# Design review: a minibinder against Bartonella phosphohistidine phosphatase

Target, phosphohistidine phosphatase from Bartonella: MTSSPQNLIALMRHGEAVATAKTVKDFDRPLSEKGLLEAKEIGEILIQKNFRPSTVLCSPALRTRQMLGALHLDSNIKPEFVKLLYHGSGKDYVSVIISALPKSLPLLIIGHNPSISTAINKLCNSTEIELPRPLILGTANLALLEFSSIPVYQSTGFYDQLSGRGHLVSILKP

Starting minibinder: GPLKKMEYYLEKIKNGEVEDVEEFQEAVFRYMVYMMDNVLEQIEDEEDRIEFFEFMENFNEKLEELIEKYEEKQSSKSQ

Predicted starting complex, target first:
Amino acid sequence: MTSSPQNLIALMRHGEAVATAKTVKDFDRPLSEKGLLEAKEIGEILIQKNFRPSTVLCSPALRTRQMLGALHLDSNIKPEFVKLLYHGSGKDYVSVIISALPKSLPLLIIGHNPSISTAINKLCNSTEIELPRPLILGTANLALLEFSSIPVYQSTGFYDQLSGRGHLVSILKP
Amino acid sequence: GPLKKMEYYLEKIKNGEVEDVEEFQEAVFRYMVYMMDNVLEQIEDEEDRIEFFEFMENFNEKLEELIEKYEEKQSSKSQ
Repeated sequence: MTSSPQNLIALMRHGEAVATAKTVKDFDRPLSEKGLLEAKEIGEILIQKNFRPSTVLCSPALRTRQMLGALHLDSNIKPEFVKLLYHGSGKDYVSVIISALPKSLPLLIIGHNPSISTAINKLCNSTEIELPRPLILGTANLALLEFSSIPVYQSTGFYDQLSGRGHLVSILKP
Repeated sequence: GPLKKMEYYLEKIKNGEVEDVEEFQEAVFRYMVYMMDNVLEQIEDEEDRIEFFEFMENFNEKLEELIEKYEEKQSSKSQ
């Protein structure tokens, strides 16, 4: 199933963040001590699994940037910060992923619930996810999806050409 | 309204009135997806969209915390 690592898309939720406070804008909420530990642990798992993304798209929020930093990815990787991954819906996540497909794979997406979990459920083949129970990512969890083919760009909805075609390889947890 | 439904979910888990945690989590998840897909999409002003997202994120994190506490109590009862 993984004979072509080029067709991997990974979706990762950030670790636990500090609680909301009236004096801190949500955009600037950092990871908690627990969240930083979670990020370190999942980063070690990615090394053990030899997962090395070629393209990284990350929400620009502090907690997702901290998540990215804690992974200690190769310094040659230049992450892209995509505002729509901060406040977008699951549909927006899928659109962002489709727009990124001309770039090198594996692709890593770092973002937020519920939208990142929604995107996983939309992308996965229905036989890979037990219905009617949706997959819900926990903090610092990563869903690894494999696609047998990458759709060709068209002017009509990218969403429909990728949705339902992903094979869920694994869910990695810290 | 939508605020009443959020209060309902919070109170239900706080009061230990949840019989099936997985079903409860699925219901909450579907509700949150509904809000993101149907309410957020109708908000044009970016600052208002961000405020809405902040509210949903806060609700989700609070609920996850309460679910964790509920599951801990269930484990201690099975001694």

All structures and binding outcomes here were computed predictions, and none was measured in an experiment.

## Helix 3 beside the target's Thr20

One would expect the N58Q design to bind more tightly than the starting sequence. In binder helix 3, Asn58 had touched and hydrogen-bonded to target Thr20; the longer glutamine kept only the touch. Elsewhere, binder Asp37 gained a hydrogen bond to the backbone of target Gly90, binder Glu46 gained one to target His87, and binder Leu40 met target Ser89. The benefit may therefore have come from a small resettling of the interface. This design became the parent.

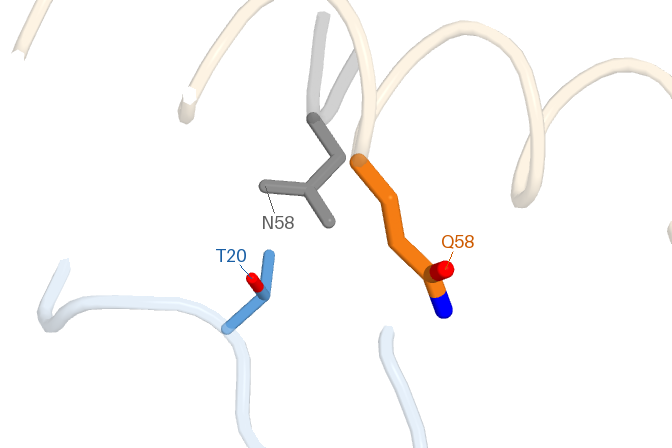
N58Q beside target Thr20, with the old side chain gray, the new one orange and the target's residues blue. Only one of the repeated predictions is pictured each time, with dashes for its possible hydrogen bonds; a bond that most other predictions lack is treated as absent in the text.

## The acidic side chains of helices 2 and 3

All told, the design combining E26T and E46D was predicted to bind more weakly than the parent. In binder helix 2, Thr26 still lay against target Arg133 and Pro134 but could not keep the glutamate's salt bridge to the arginine. In helix 3, the shorter Asp46 lost the hydrogen bond to target His87. Neither substitution could be singled out, and both were dropped.

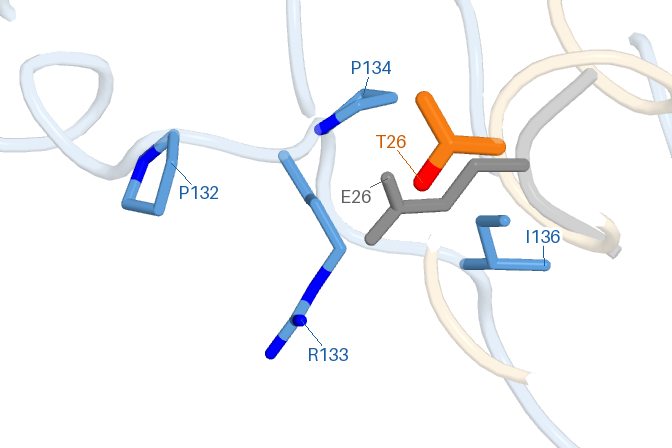
E26T with target Pro132, Arg133, Pro134 and Ile136.

E22T weakened predicted binding. Binder Glu22, in helix 2, had formed a salt bridge with target Arg133, which the short, neutral threonine merely touched. Binder Met36 also left target Pro114, and binder Asp37 lost its bond to target Gly90. The missing charge pair was a plausible cause, and Glu22 stayed.

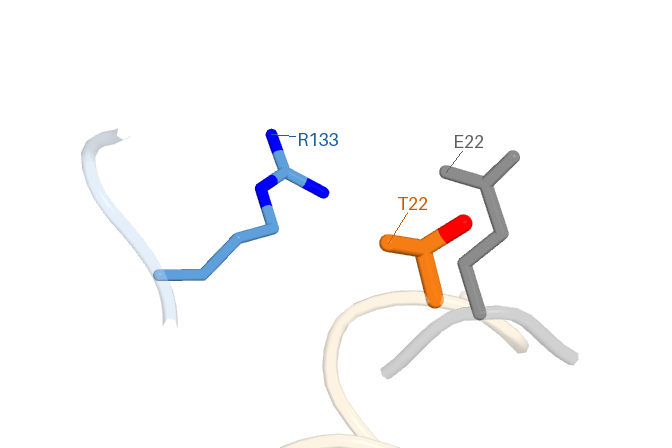
E22T beside target Arg133.

The E46L design would be expected to bind less tightly than the parent. Leucine reached target His87 but, lacking a polar group, could not reproduce the glutamate's hydrogen bond. The bond from binder Asp37 to target Gly90 disappeared here too. Nonpolar contact seemed a poor replacement at this polar site, so Glu46 was retained.

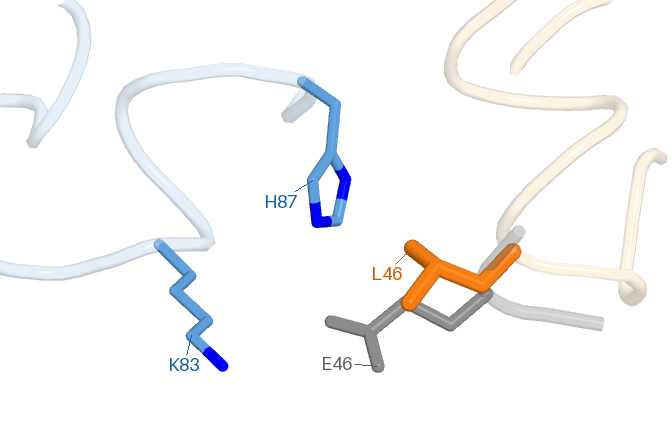
E46L with target Lys83 and His87.

On balance, the E26A design bound about as well as the parent in the prediction. Alanine still touched target Arg133 but gave up the salt bridge and the contact with target Pro134. Binder Asp20 paired with the arginine instead, perhaps compensating. This suggested that the Glu26 bridge was dispensable, at least with other acids nearby. The parent was unchanged.

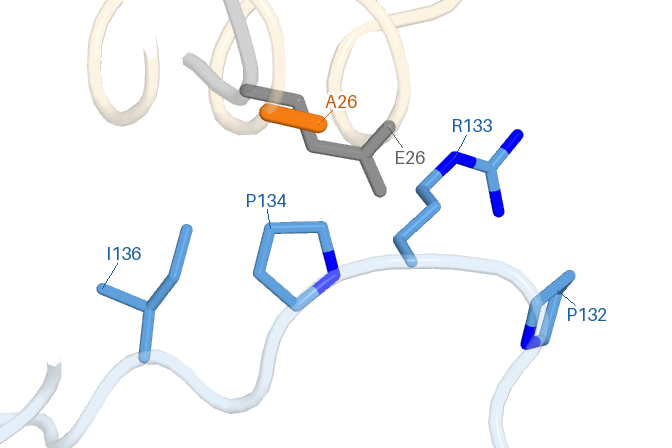
E26A with target Pro132, Arg133, Pro134 and Ile136.

D37S greatly weakened predicted binding. Binder Asp37, in helix 2, had hydrogen-bonded to the backbone of target Gly90, and serine offered less reach and no charge. However, the variant could not be placed on the target with confidence, so its contacts were unknown and the loss could not be pinned on that bond. Aspartate stayed.

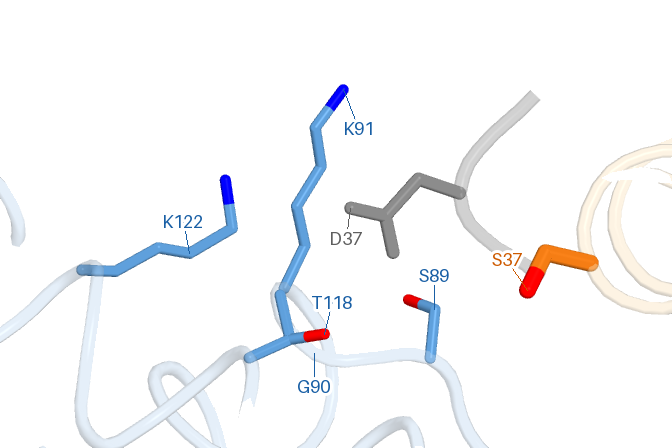
D37S laid onto the parent's pose, with target Ser89, Gly90, Lys91, Thr118 and Lys122.

## Around the target's Ser89 and Arg13

One would expect the design carrying D20N, M36Q and I50V to bind more tightly than the parent. Binder position 20, in a loop, had no lasting target contact as either residue, and Val50 in helix 3 touched target His87 as isoleucine had. The clearest change was in helix 2: Met36 had rested on target Pro114, whereas Gln36 lay against target Ser89 and hydrogen-bonded to target Ser115. An amide plausibly suited these hydroxyl groups, although its contribution was not isolated.

The hydrogen bonds from binder Asp37 to target Gly90 and from binder Glu46 to target His87 both vanished, so neither appeared essential. All three substitutions passed into the new parent.

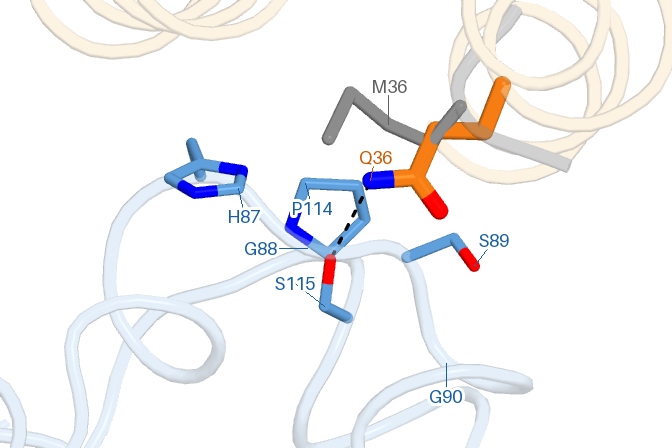
M36Q with target His87, Gly88, Ser89, Gly90, Pro114 and Ser115.

Overall, the Q42L design was modelled as binding more weakly. Neither glutamine nor leucine at this helix 2 position had a persistent contact with the target. Farther away, binder Glu54 lost a hydrogen bond to target Tyr86, while binder Glu61 gained hydrogen bonding to target Thr20. The contacts gave no clear explanation, and Gln42 was kept.

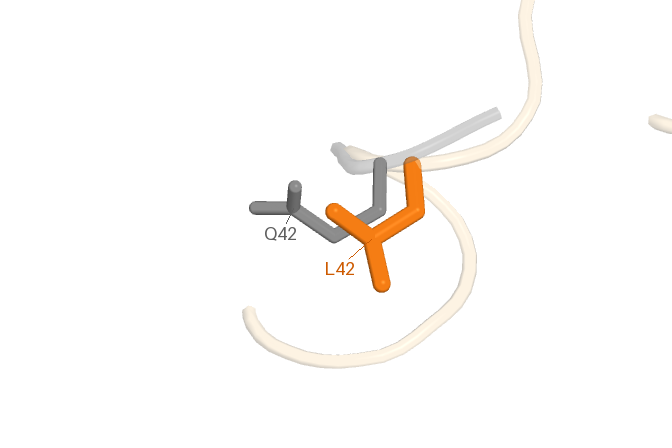
Q42L, with no target residue close enough to be drawn.

R30L and N60D together improved predicted binding. In binder helix 2, Leu30 gave up the arginine's hydrogen bond to the backbone of target Pro132 and made no stable contact of its own. In helix 3, Asn60 had only grazed target Arg13, but Asp60 formed a salt bridge with it and hydrogen-bonded to target Asn113. Binder Gln36 meanwhile switched its hydrogen bonding from target Ser115 to target Thr118 and the Gly90 backbone.

The new charge pair was an attractive explanation, but removing a positive charge near target Arg133 might also have helped. Both substitutions were carried forward.

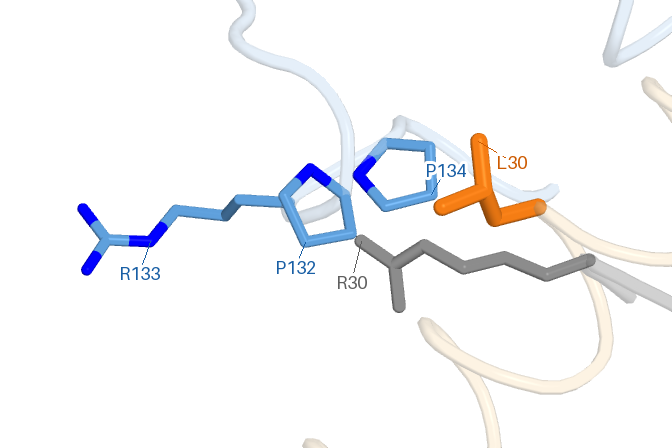
R30L with target Pro132, Arg133 and Pro134.

## The surfaces facing the target's His87 and Pro114

The design with E26L, F53M and E61N would be expected to bind far more weakly than the parent. Binder Leu26 preserved the contacts with target Arg133 and Pro134. In helix 3, Phe53 had covered target His87, Gly88 and Ser89, while the flexible methionine reached only His87. Binder Asn61 lost the glutamate's salt bridge to target Arg29 and only brushed that residue and target Arg13. The loss of both a broad ring and a charge pair probably mattered, in unknown proportions. The parent stood.

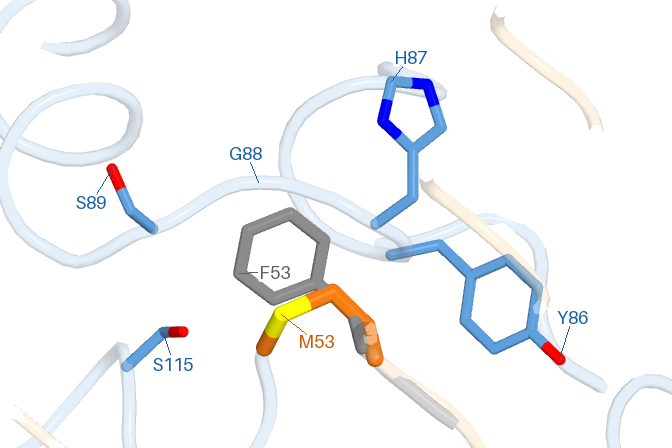
F53M with target Tyr86, His87, Gly88, Ser89 and Ser115.

Taken together, Q36M, V50I and Q58N gave a design predicted to bind much more weakly. Each restored a starting residue. Binder Met36 touched target Ser89 and Pro114 but could not maintain the glutamine's hydrogen bonds to target Gly90 and Thr118. Binder Ile50 added contact with target Tyr86, and binder Asn58 regained its hydrogen bond to target Thr20 while losing the glutamine's bond to target Asp26. The added contacts apparently did not offset the lost polar ones, and the reversions were discarded.

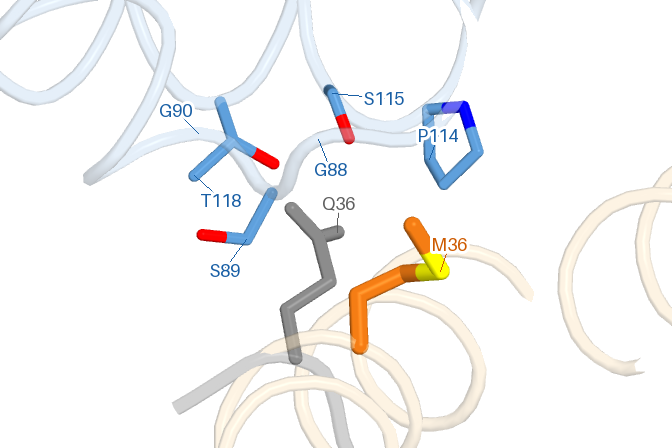
Q36M with target Gly88, Ser89, Gly90, Pro114, Ser115 and Thr118.

Combining Q36S, V50I and M56F sharply weakened predicted binding. Binder Ser36 lost the glutamine's hydrogen bonds and scarcely reached target Pro114, while binder Ile50 had no regular target contact. In helix 3, Phe56 met target Pro114 as methionine had. The binder also shifted on the target, pulling its Glu26 off target Arg133 and Pro134 and its Phe29 off target Ser117. A side chain too short at 36 or too bulky at 56 could have caused this. None of the substitutions was kept.

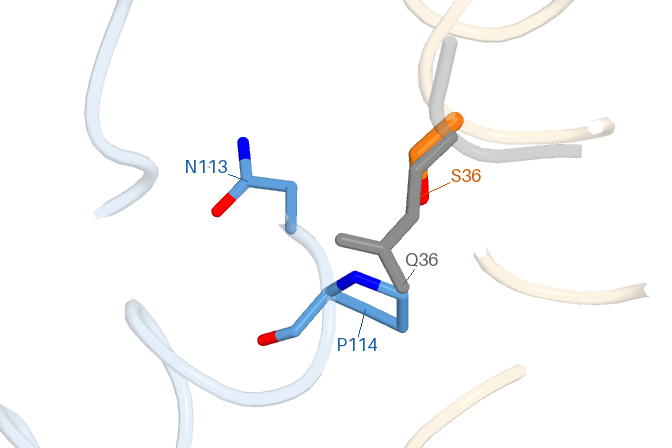
Q36S with target Asn113 and Pro114, the old binder laid onto the new pose.

One would expect the E26D, F29Y and F53W design to bind less tightly than the parent. Binder Asp26 kept its neighbors and formed a salt bridge with target Arg133. Binder Trp53 spread across target Tyr86, His87, Gly88 and His112, hydrogen-bonding to target Ser115 and the Gly88 backbone. In helix 2, however, Phe29 had nestled among target Ser117, Thr118, Pro134 and Ile136, and tyrosine retained only Ile136.

Binder Glu54 also lost its hold on target Tyr86. The tyrosine's hydroxyl may have fitted poorly, or the larger tryptophan may have displaced its neighbors. Both phenylalanines and Glu26 stayed.

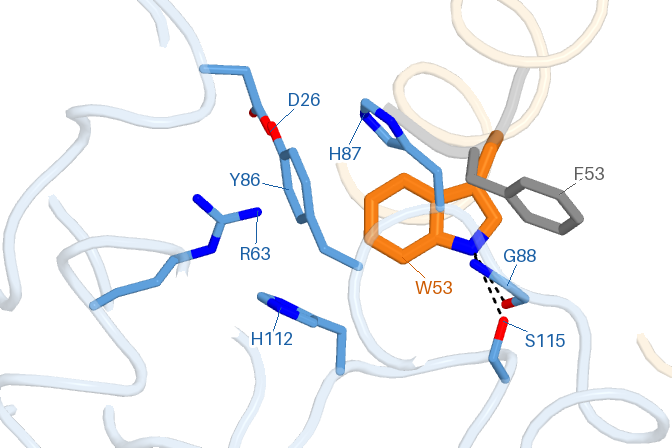
F53W with target Asp26, Arg63, Tyr86, His87, Gly88, His112 and Ser115.

## The margins of the interface

All told, the Q74L design bound more weakly in the prediction. Binder position 74, toward the end of helix 3, made no lasting target contact before or after. No change in contacts accounted for the result, and glutamine was retained.

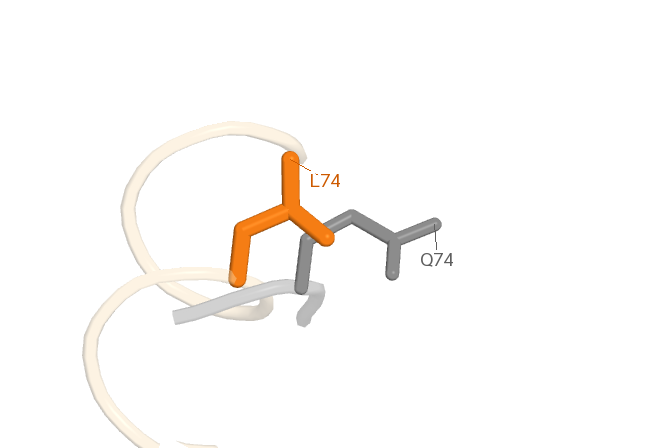
Q74L, with no target residue within drawing distance.

Y31F with S76K weakened predicted binding. Neither binder position, in helices 2 and 3 respectively, engaged the target in either form. Binder Gln36 moved from target Thr118 to target Ser115, but it had also bonded to Ser115 in an earlier improved design, so this explained little. The parent remained as it was.

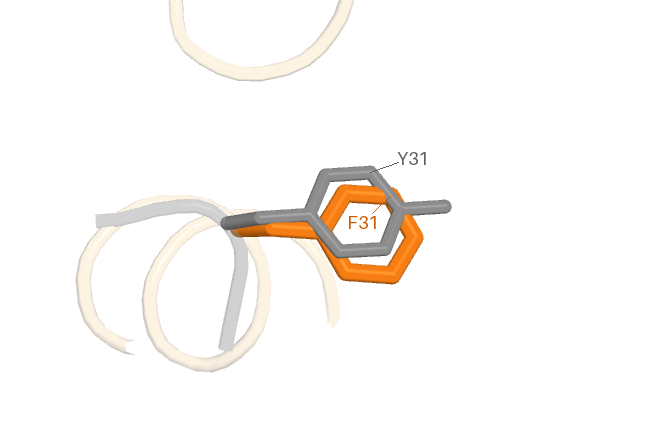
Y31F, with no target residue near enough to show.

The L40G design would be expected to bind more tightly than the parent. Leu40, in binder helix 2, had only skimmed target Ser89, and glycine made no sustained contact. Its neighbor Glu41 now lay against that serine and hydrogen-bonded to it, while binder Gln36 traded target Gly90 and Thr118 for Ser115. Removing the side chain may have given Glu41 room or let the helix relax. The substitution was kept.

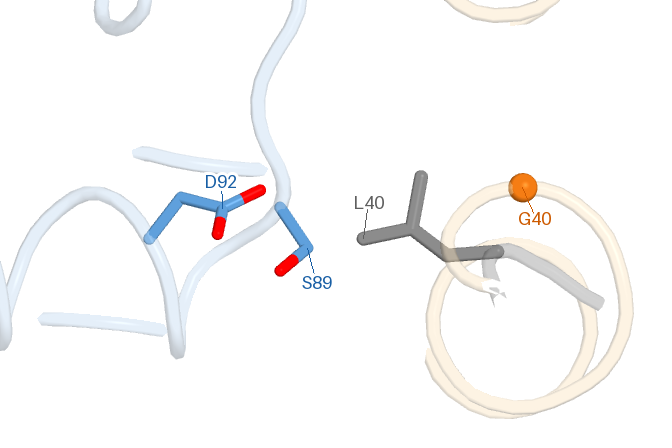
L40G with target Ser89 and Asp92.

## The assembled interface

The best design carried D20N, R30L, M36Q, L40G, I50V, N58Q and N60D. It was predicted to bind far better than the starting sequence, with a confidently modelled interface.

Final sequence: GPLKKMEYYLEKIKNGEVENVEEFQEAVFLYMVYMQDNVGEQIEDEEDRVEFFEFMEQFDEKLEELIEKYEEKQSSKSQ

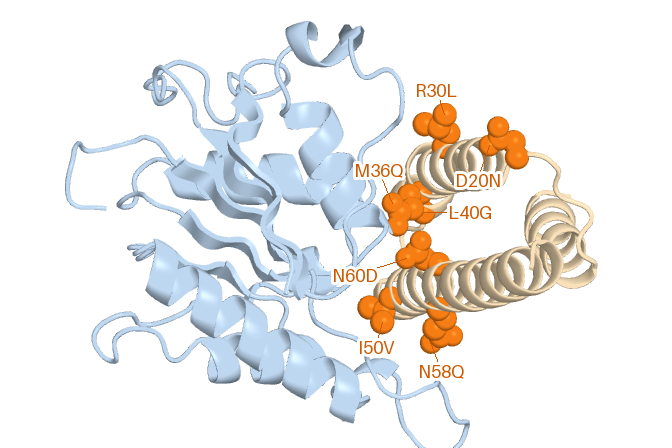
The final complex, with the target pale blue, the binder pale orange and the side chains that differ from the start as orange spheres.

## What the predictions favor

The predictions favored two aromatic anchors on the binder: Phe29 against target Pro114, Ser117, Thr118, Pro134 and Ile136, and Phe53 across the target loop from His87 to Ser89, with Val50 alongside. They also favored long, neutral polar side chains, with binder Gln36 reaching target Ser89 and Ser115, and binder Gln58 reaching target Thr20 and Asp26. Acids on binder helix 3 matched the target's arginines: Glu57 with Arg63, Asp60 and Glu64 with Arg13, and Glu61 with Arg29. Much of this rested on combined substitutions or modelled contacts alone.

Single substitutions supported glycine at binder position 40 and retaining Glu22, Asp37 and Glu46, while position 26 tolerated alanine. The predictions argued against trading those three acids for the neutral residues tried, and against leucine at binder positions 42 and 74. They also disfavored the combinations that replaced Gln36 or either phenylalanine, even when the replacement added contacts.